# Substitutions in a nanobody against an anti-sigma factor antagonist

The target is an anti-sigma factor antagonist from Gammaproteobacteria.

Target sequence: MGIETQRENDGQTLVMSIQGFFDFSLHKDFRQAYKGVEGVRRYVIDLSQTEYMDSSALGMLLLLRESASDQGAEVALRNCSREVRKILEIANFQRLFTIEE

Starting nanobody, numbered sequentially along the chain: QVQLVESGGGLVQPGGSLRLSCAASGFSFASNPNALLGWFRQAPGQGLEAVAAILASGIIIYYADSVKGRFTISRDNSKNTLYLQMNSLRAEDTAVYYCAAFNFTIGSGSTIDAYWGQGTLVTVSS

Folding the sequences together gives this model.
């Protein structure tokens, strides 16, 4: 369980796939996945393999958004479950992130 | 029943300071160290903006670029209270400020708890 990265769109998109637990234990790996990355216009967080997520993950998503904004890049969430979508709505985080299908 | 009650808003001149407090009841920061505690704001005619966030354990996670170096988020678990120290205030900091607490899990035994305060108005004006 962990995080895997993959480039899409001729390297302009960094896909960060969260496998298993998306909680604060992933904090170091999550930051390392995007820290120092160049040429990215779009970060995508893929939740299709995410089995667990807690509220600390929202904080880590805010950190990524701030880093992406400094680079002029956007952040999108891919394959959000219905439960994740509901949490984002309750927290008003849908205004901060693009929700992909 | 969980409640979040903001206080400390008001009218202040540019360059001034305010300290916002958010007293929580029915929800213990000490018992929920992975809960995300945050301050959000909404200026007239604008969308909601995340200002700062801290885990109940005390780990500071986030500051908006517009407030870095001027605002400090903190919490005192013995008082079950979240704080925002706002220094060097500018006219663009004028907004209604909301505290929020998010304590949820998704997975086996999912829980979804999100709480918002009613807001406190901060006006920065000459």
């Amino acid at each position: 369980m962990g995080i895997e990265t993959q480039r899409e769109n001729d390297g302009q998109t960094l896909v960060m796939s969260i496998q298993g637990f998306f909680d604060f234990s992933l904090h170091k790996d999550f930051r390392q996945a995007y820290k120092g990355v160049e040429g990215v216009r779009r970060y995508v967080i893929d939740l299709s393999q995410t089995e667990y997520m807690d509220s600390s993950a929202l904080g880590m998503l805010l950190l990524l958004r701030e880093s992406a904004s400094d680079q002029g890049a956007e952040v999108a969430l891919r394959n959000c479950s219905r439960e994740v979508r509901k949490i984002l709505e309750i927290a008003n985080f849908q205004r901060l992130f693009t929700i992909e299908e | 029943q969980v409640q979040l009650v903001e206080s400390g808003g008001g009218l202040v001149q540019p360059g001034g300071s305010l300290r916002l407090s958010c007293a929580a009841s029915g929800f213990s920061f000490a018992s929920n160290p992975n809960a995300l505690l945050g301050w959000f704001r909404q200026a007239p005619g604008q969308g909601l903006e995340a200002v700062a966030a801290i885990l109940a354990s005390g780990i500071i996670i986030y500051y908006a670029d517009s407030v870095k170096g001027r605002f400090t988020i903190s919490r005192d678990n013995s008082k079950n209270t979240l704080y925002l120290q706002m220094n060097s205030l500018r006219a663009e900091d004028t907004a209604v400020y909301y505290c929020a607490a998010f304590n949820f899990t998704i997975g086996s035994g999912s829980t979804i708890d999100a709480y918002w305060g009613q807001g406190t108005l901060v006006t920065v004006s000459s």

All structures and binding outcomes described here are computed predictions, not measurements.

Step 1. Y62R with F104V probably brings a large loss in affinity. In the starting nanobody, Tyr62 hydrogen-bonds to target Glu66, while Phe104 in CDR3 rests against target Asp54, Ser55, Leu58 and Ile87. The variant cannot be placed reliably on the target, so the starting sequence remains the working design.

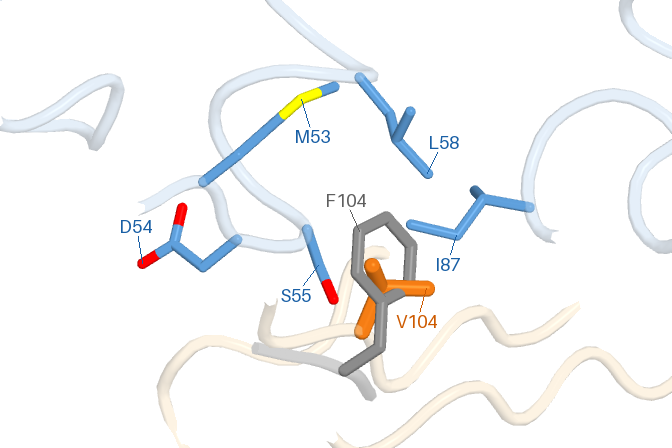
F104V is shown near target Ser55, Leu58 and Ile87, with the old side chain gray, the new one orange and target residues blue. Dashes in these pictures mark polar contacts in a single prediction; only those that persist from model to model count as bonds in the text.

Step 2. With N34T, F102V and F104N, predicted affinity decreases sharply. Binder Asn34 and Phe102 originally form backbone hydrogen bonds with target Ser55, and Phe102 also covers target Ala91 and Phe93. No dependable complex emerges, perhaps because removing both rings strips away too much nonpolar contact.

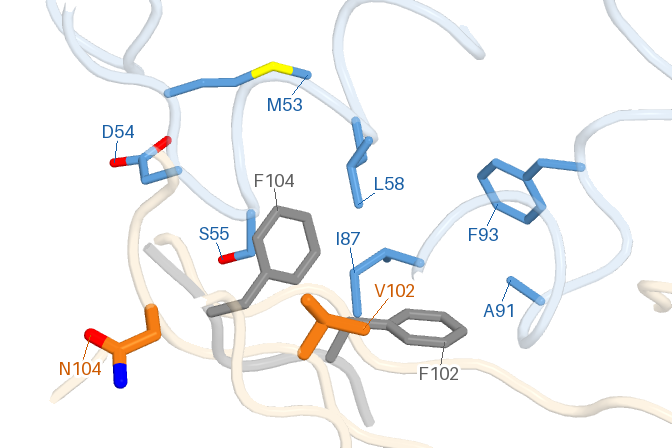
F104N and F102V are shown near target Ser55, Ile87, Ala91 and Phe93.

Step 3. N103G with F104K amounts to a predicted setback. Binder position 103 only grazes target Ser55 in either form. Lys104 leaves the phenylalanine's site to hydrogen-bond with target Tyr52, suggesting that its charge suits that site poorly. The nanobody shifts, and its Ile106 loses a backbone hydrogen bond to target Met53.

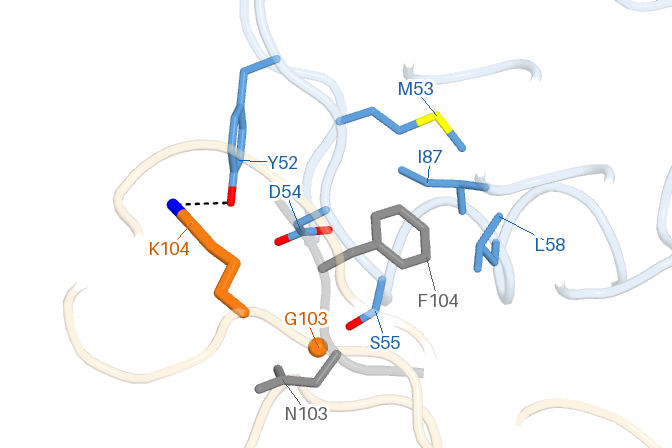
F104K and N103G are shown near target Tyr52, Ser55 and Ile87.

Step 4. F102S with F104R probably costs a great deal of affinity. Polar and charged groups replace the rings that cover target Leu58, Ile87, Ala91 and Phe93. They plausibly match this hydrophobic surface badly, although the modelled complex is too uncertain to show new contacts.

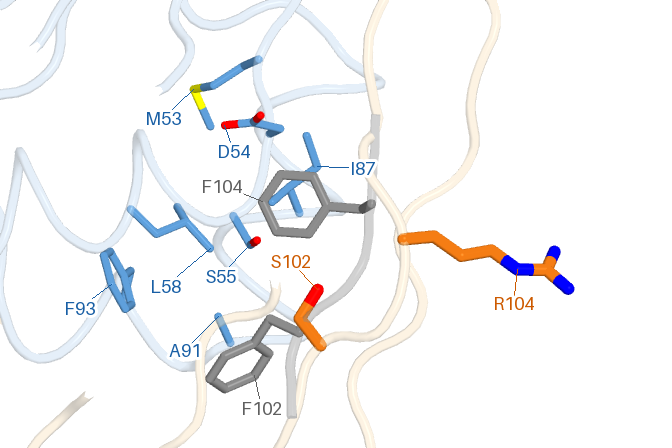
F104R and F102S are shown near target Leu58, Ile87, Ala91 and Phe93.

Step 5. With A53S and I59Y, predicted affinity increases, and this variant becomes the working design. In CDR2, Ser53 now brushes target Leu62, and Tyr59 takes over the isoleucine's contact with target Phe24. Binder Ile60 settles against target Phe24 and Gly59, while binder Asn34 gains a backbone hydrogen bond to target Ser56. Aromatic pairing may help, but neither substitution is tested alone.

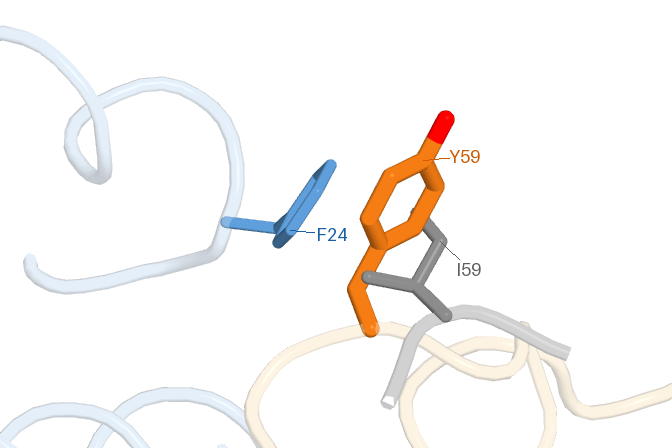
I59Y is shown beside target Phe24.

Step 6. S53I with F104V amounts to a large predicted setback. Binder Ile53 makes fuller contact with target Leu62. Val104 keeps the backbone hydrogen bond to target Ser55 but no longer reaches Met53, Asp54 or Leu58, so valine seems too short for this site.

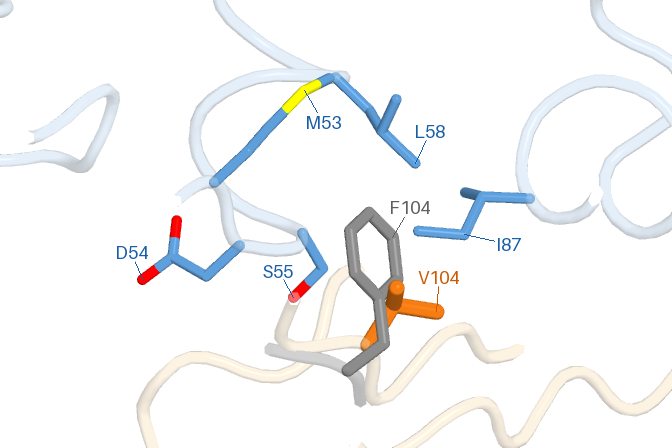
F104V is shown near target Met53, Asp54, Ser55, Leu58 and Ile87.

Step 7. I60F with F104D probably causes a large loss in affinity. Binder Phe60 retains most of the isoleucine's contacts but loses target Gly59. Asp104 hydrogen-bonds to target Ser55, yet gives up Leu58 and Ile87 and brings its negative charge close to target Asp54. Repulsion and lost packing may both contribute.

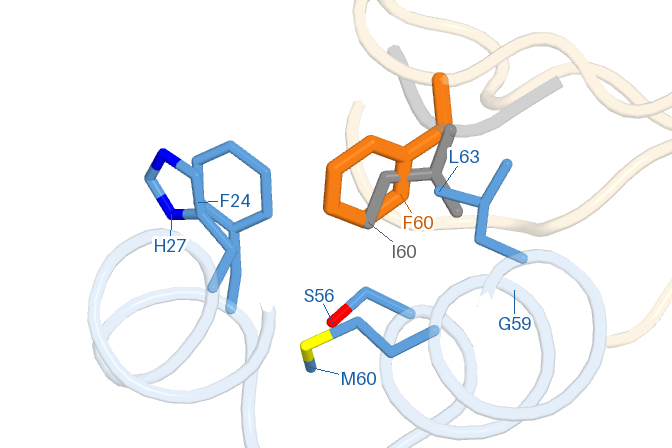
I60F is shown near target Phe24, His27, Gly59, Met60 and Leu63.

Step 8. With N34I, Y59G and I60L, predicted affinity increases, and all three enter the working design. Binder Ile34 gains contact with target Asp54 but loses the backbone bond to Ser56, and binder Gly59 no longer reaches target Phe24. Leu60 keeps the isoleucine's partners and adds target Ser56, so its different branching may fit better between these helices.

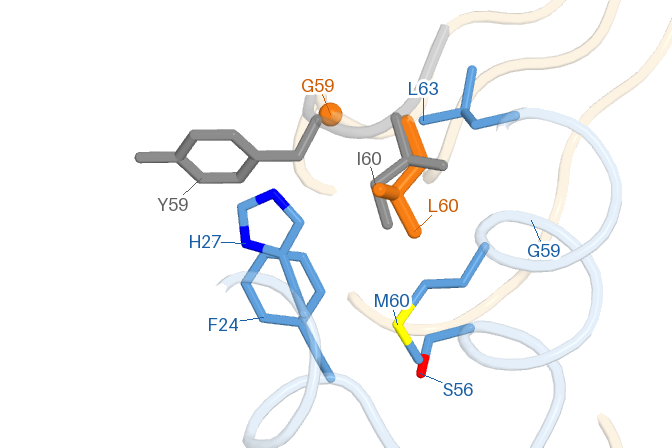
I60L and Y59G are shown near target Phe24, Ser56, Met60 and Leu63.

Step 9. L60Y, I61R and I112T together are a large predicted setback. Binder Tyr60 keeps the leucine's contacts and adds a hydrogen bond to target His27. Arg61 stays peripheral, and Thr112 still meets target Ile87. These contacts do not explain the loss.

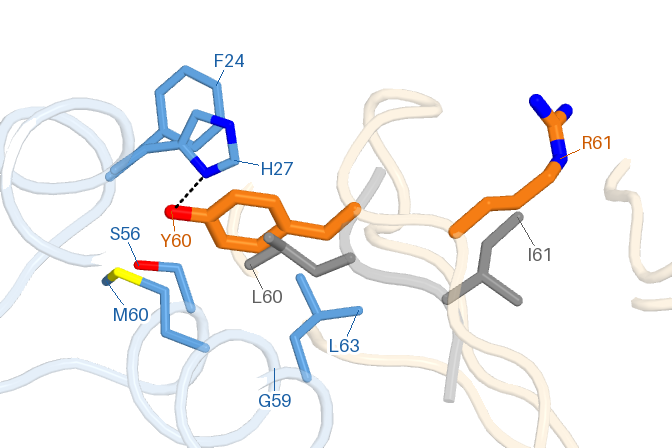
L60Y and I61R are shown near target Phe24, His27 and Leu63.

Step 10. F104N with T105M probably lowers affinity greatly. Binder Met105 lies against target Tyr52, as threonine does. Asn104 adds hydrogen bonding to target Ser55 but loses Leu58, while binder Ile34 loses its hold on target Ser55 and Ser56. Polar bonds appear to be a poor exchange for the ring's packing.

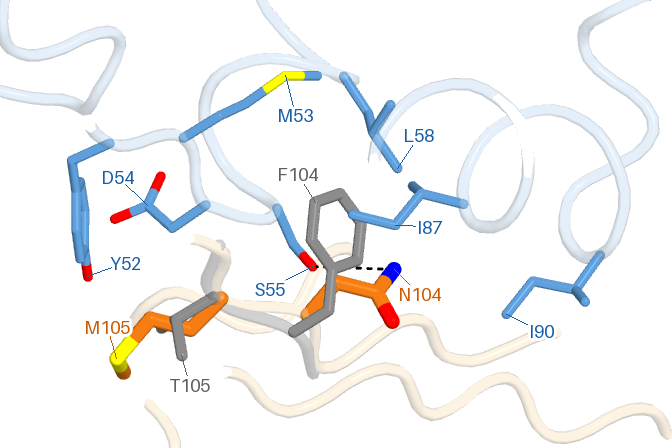
F104N and T105M are shown near target Tyr52, Ser55, Leu58 and Ile87.

Step 11. With I34N and G59Y, predicted affinity increases, and both reversions join the working design. Binder Asn34 recovers its backbone bond to target Ser56, and Tyr59 again meets target Phe24. Only I60L separates this variant from that of step 5, so leucine accounts for the predicted gain over that design.

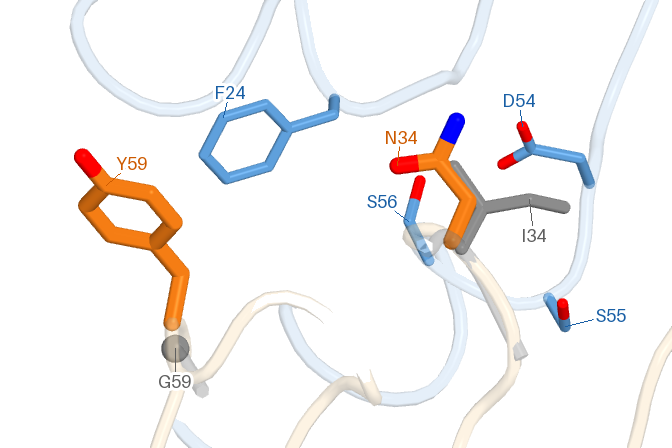
I34N and G59Y are shown near target Phe24, Ser55 and Ser56.

Step 12. S53L with F104L amounts to a predicted setback. Binder Leu53 gains packing against target Leu62 and Phe93. Leu104 keeps target Ile87 and the backbone bond to Ser55, but no longer lies against Asp54, Ser55 or Leu58. Hydrophobicity alone may not replace the ring's breadth.

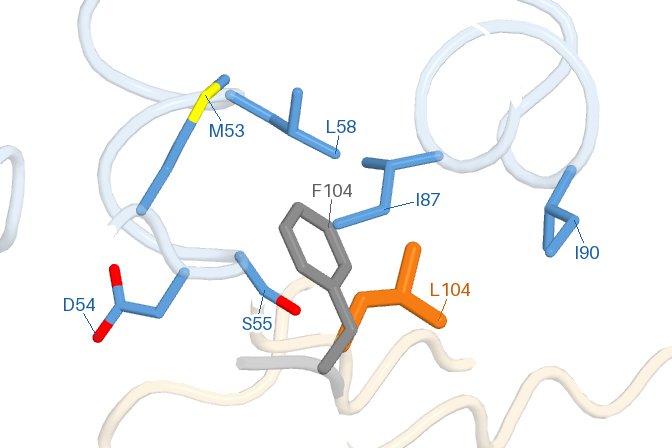
F104L is shown near target Asp54, Leu58, Ile87 and Ile90.

Step 13. N34G with F104L probably loses affinity. Binder Gly34 only skims target Ser55 and Ser56, without the asparagine's backbone bonds, and Leu104 again covers less than phenylalanine. As in step 12, binder Ser110 loses a hydrogen bond to target Glu83 and binder Ile112 leaves target Ile87, which suggests that the shared F104L disturbs nearby CDR3 residues.

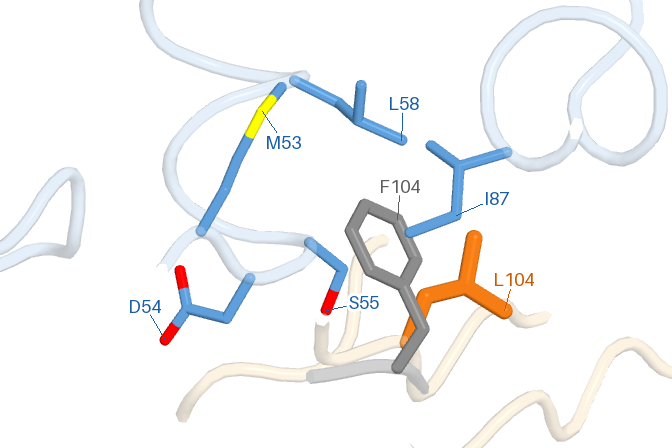
F104L is shown near target Ser55, Leu58 and Ile87.

Step 14. With A35L, S57G and L60I, predicted affinity decreases sharply. Binder positions 35 and 57 make little or no contact before or after, whereas position 60 withdraws from target Phe24, Gly59, Met60 and Leu63. Isoleucine reaches that patch in step 5, so the accompanying substitutions may be displacing the loop.

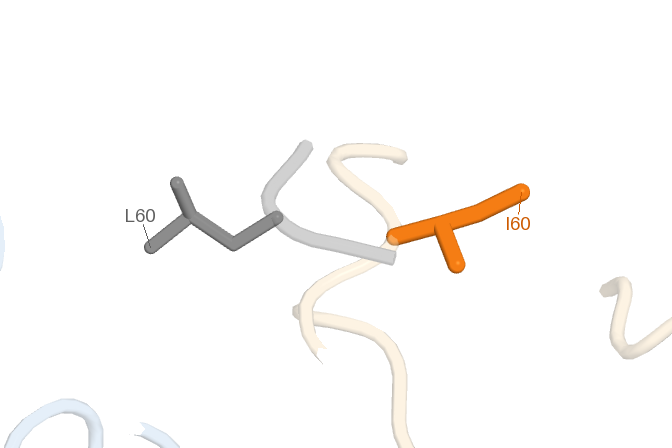
L60I is shown with the old binder laid onto the new pose, and no target residue is near enough to draw.

Step 15. S53I, T105Y and I106M together are a predicted setback. Binder Ile53 reaches target Leu62 and Phe93, and Tyr105 touches target Asp54 as well as Tyr52. Met106 keeps the backbone bond to target Met53 but loses Ile87, and binder Ser110 releases target Glu83. These losses may outweigh the added packing.

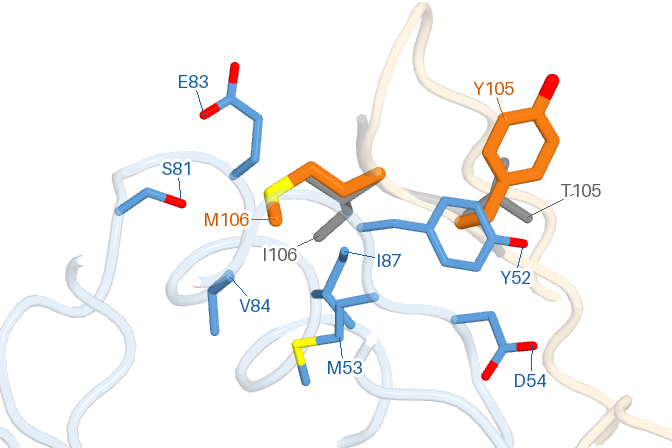
I106M and T105Y are shown near target Tyr52, Met53, Glu83 and Ile87.

Step 16. L60Y with F104V probably brings a large loss in affinity. Binder Tyr60 again hydrogen-bonds to target His27, while Val104 falls short of target Asp54 and Leu58. Each substitution also appears in an earlier large setback, so either could be responsible.

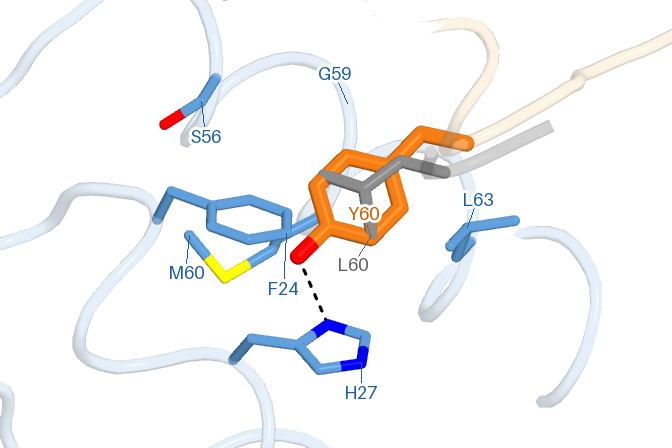
L60Y is shown near target Phe24, His27, Met60 and Leu63.

The best design overall is that of step 11, which carries A53S, I59Y and I60L. Its interface is modelled with confidence, and it is predicted to bind far better than the starting nanobody.

Final sequence: QVQLVESGGGLVQPGGSLRLSCAASGFSFASNPNALLGWFRQAPGQGLEAVASILASGYLIYYADSVKGRFTISRDNSKNTLYLQMNSLRAEDTAVYYCAAFNFTIGSGSTIDAYWGQGTLVTVSS

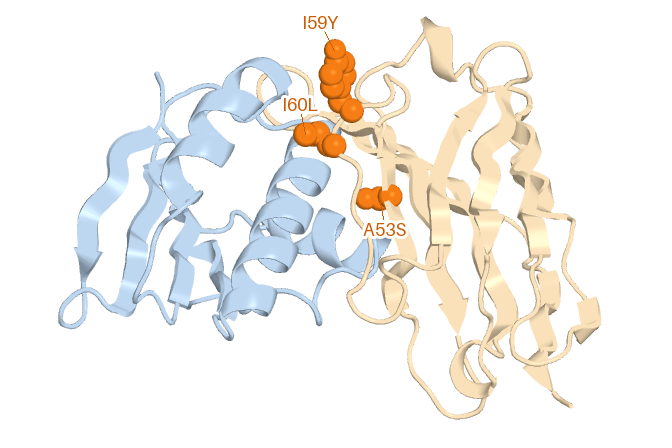
The final complex is shown with the target pale blue, the binder pale orange, and the side chains from A53S, I59Y and I60L as orange spheres.

The predictions favor a binder that covers two largely nonpolar patches. At target Phe24, Gly59, Met60 and Leu63, they favor leucine at binder position 60, with an aromatic Tyr59 alongside. At target Leu58 and Ile87, they favor the broad ring of binder Phe104, with Ile106 and Ile112 also meeting Ile87 and Phe102 covering nearby target Ala91. Backbone hydrogen bonds from binder Asn34, Phe102, Phe104 and Ile106 secure the target stretch from Met53 to Ser56.

The changes to avoid are less certain individually, because each is tried in combination. Every variant lacking Phe104 fares worse, whether the replacement is aliphatic, polar or charged. So do those with an aromatic ring at binder position 60, a small side chain at 102, or a bulky one at 53. The predictions favor preserving close nonpolar fit and backbone pairing over adding side-chain hydrogen bonds.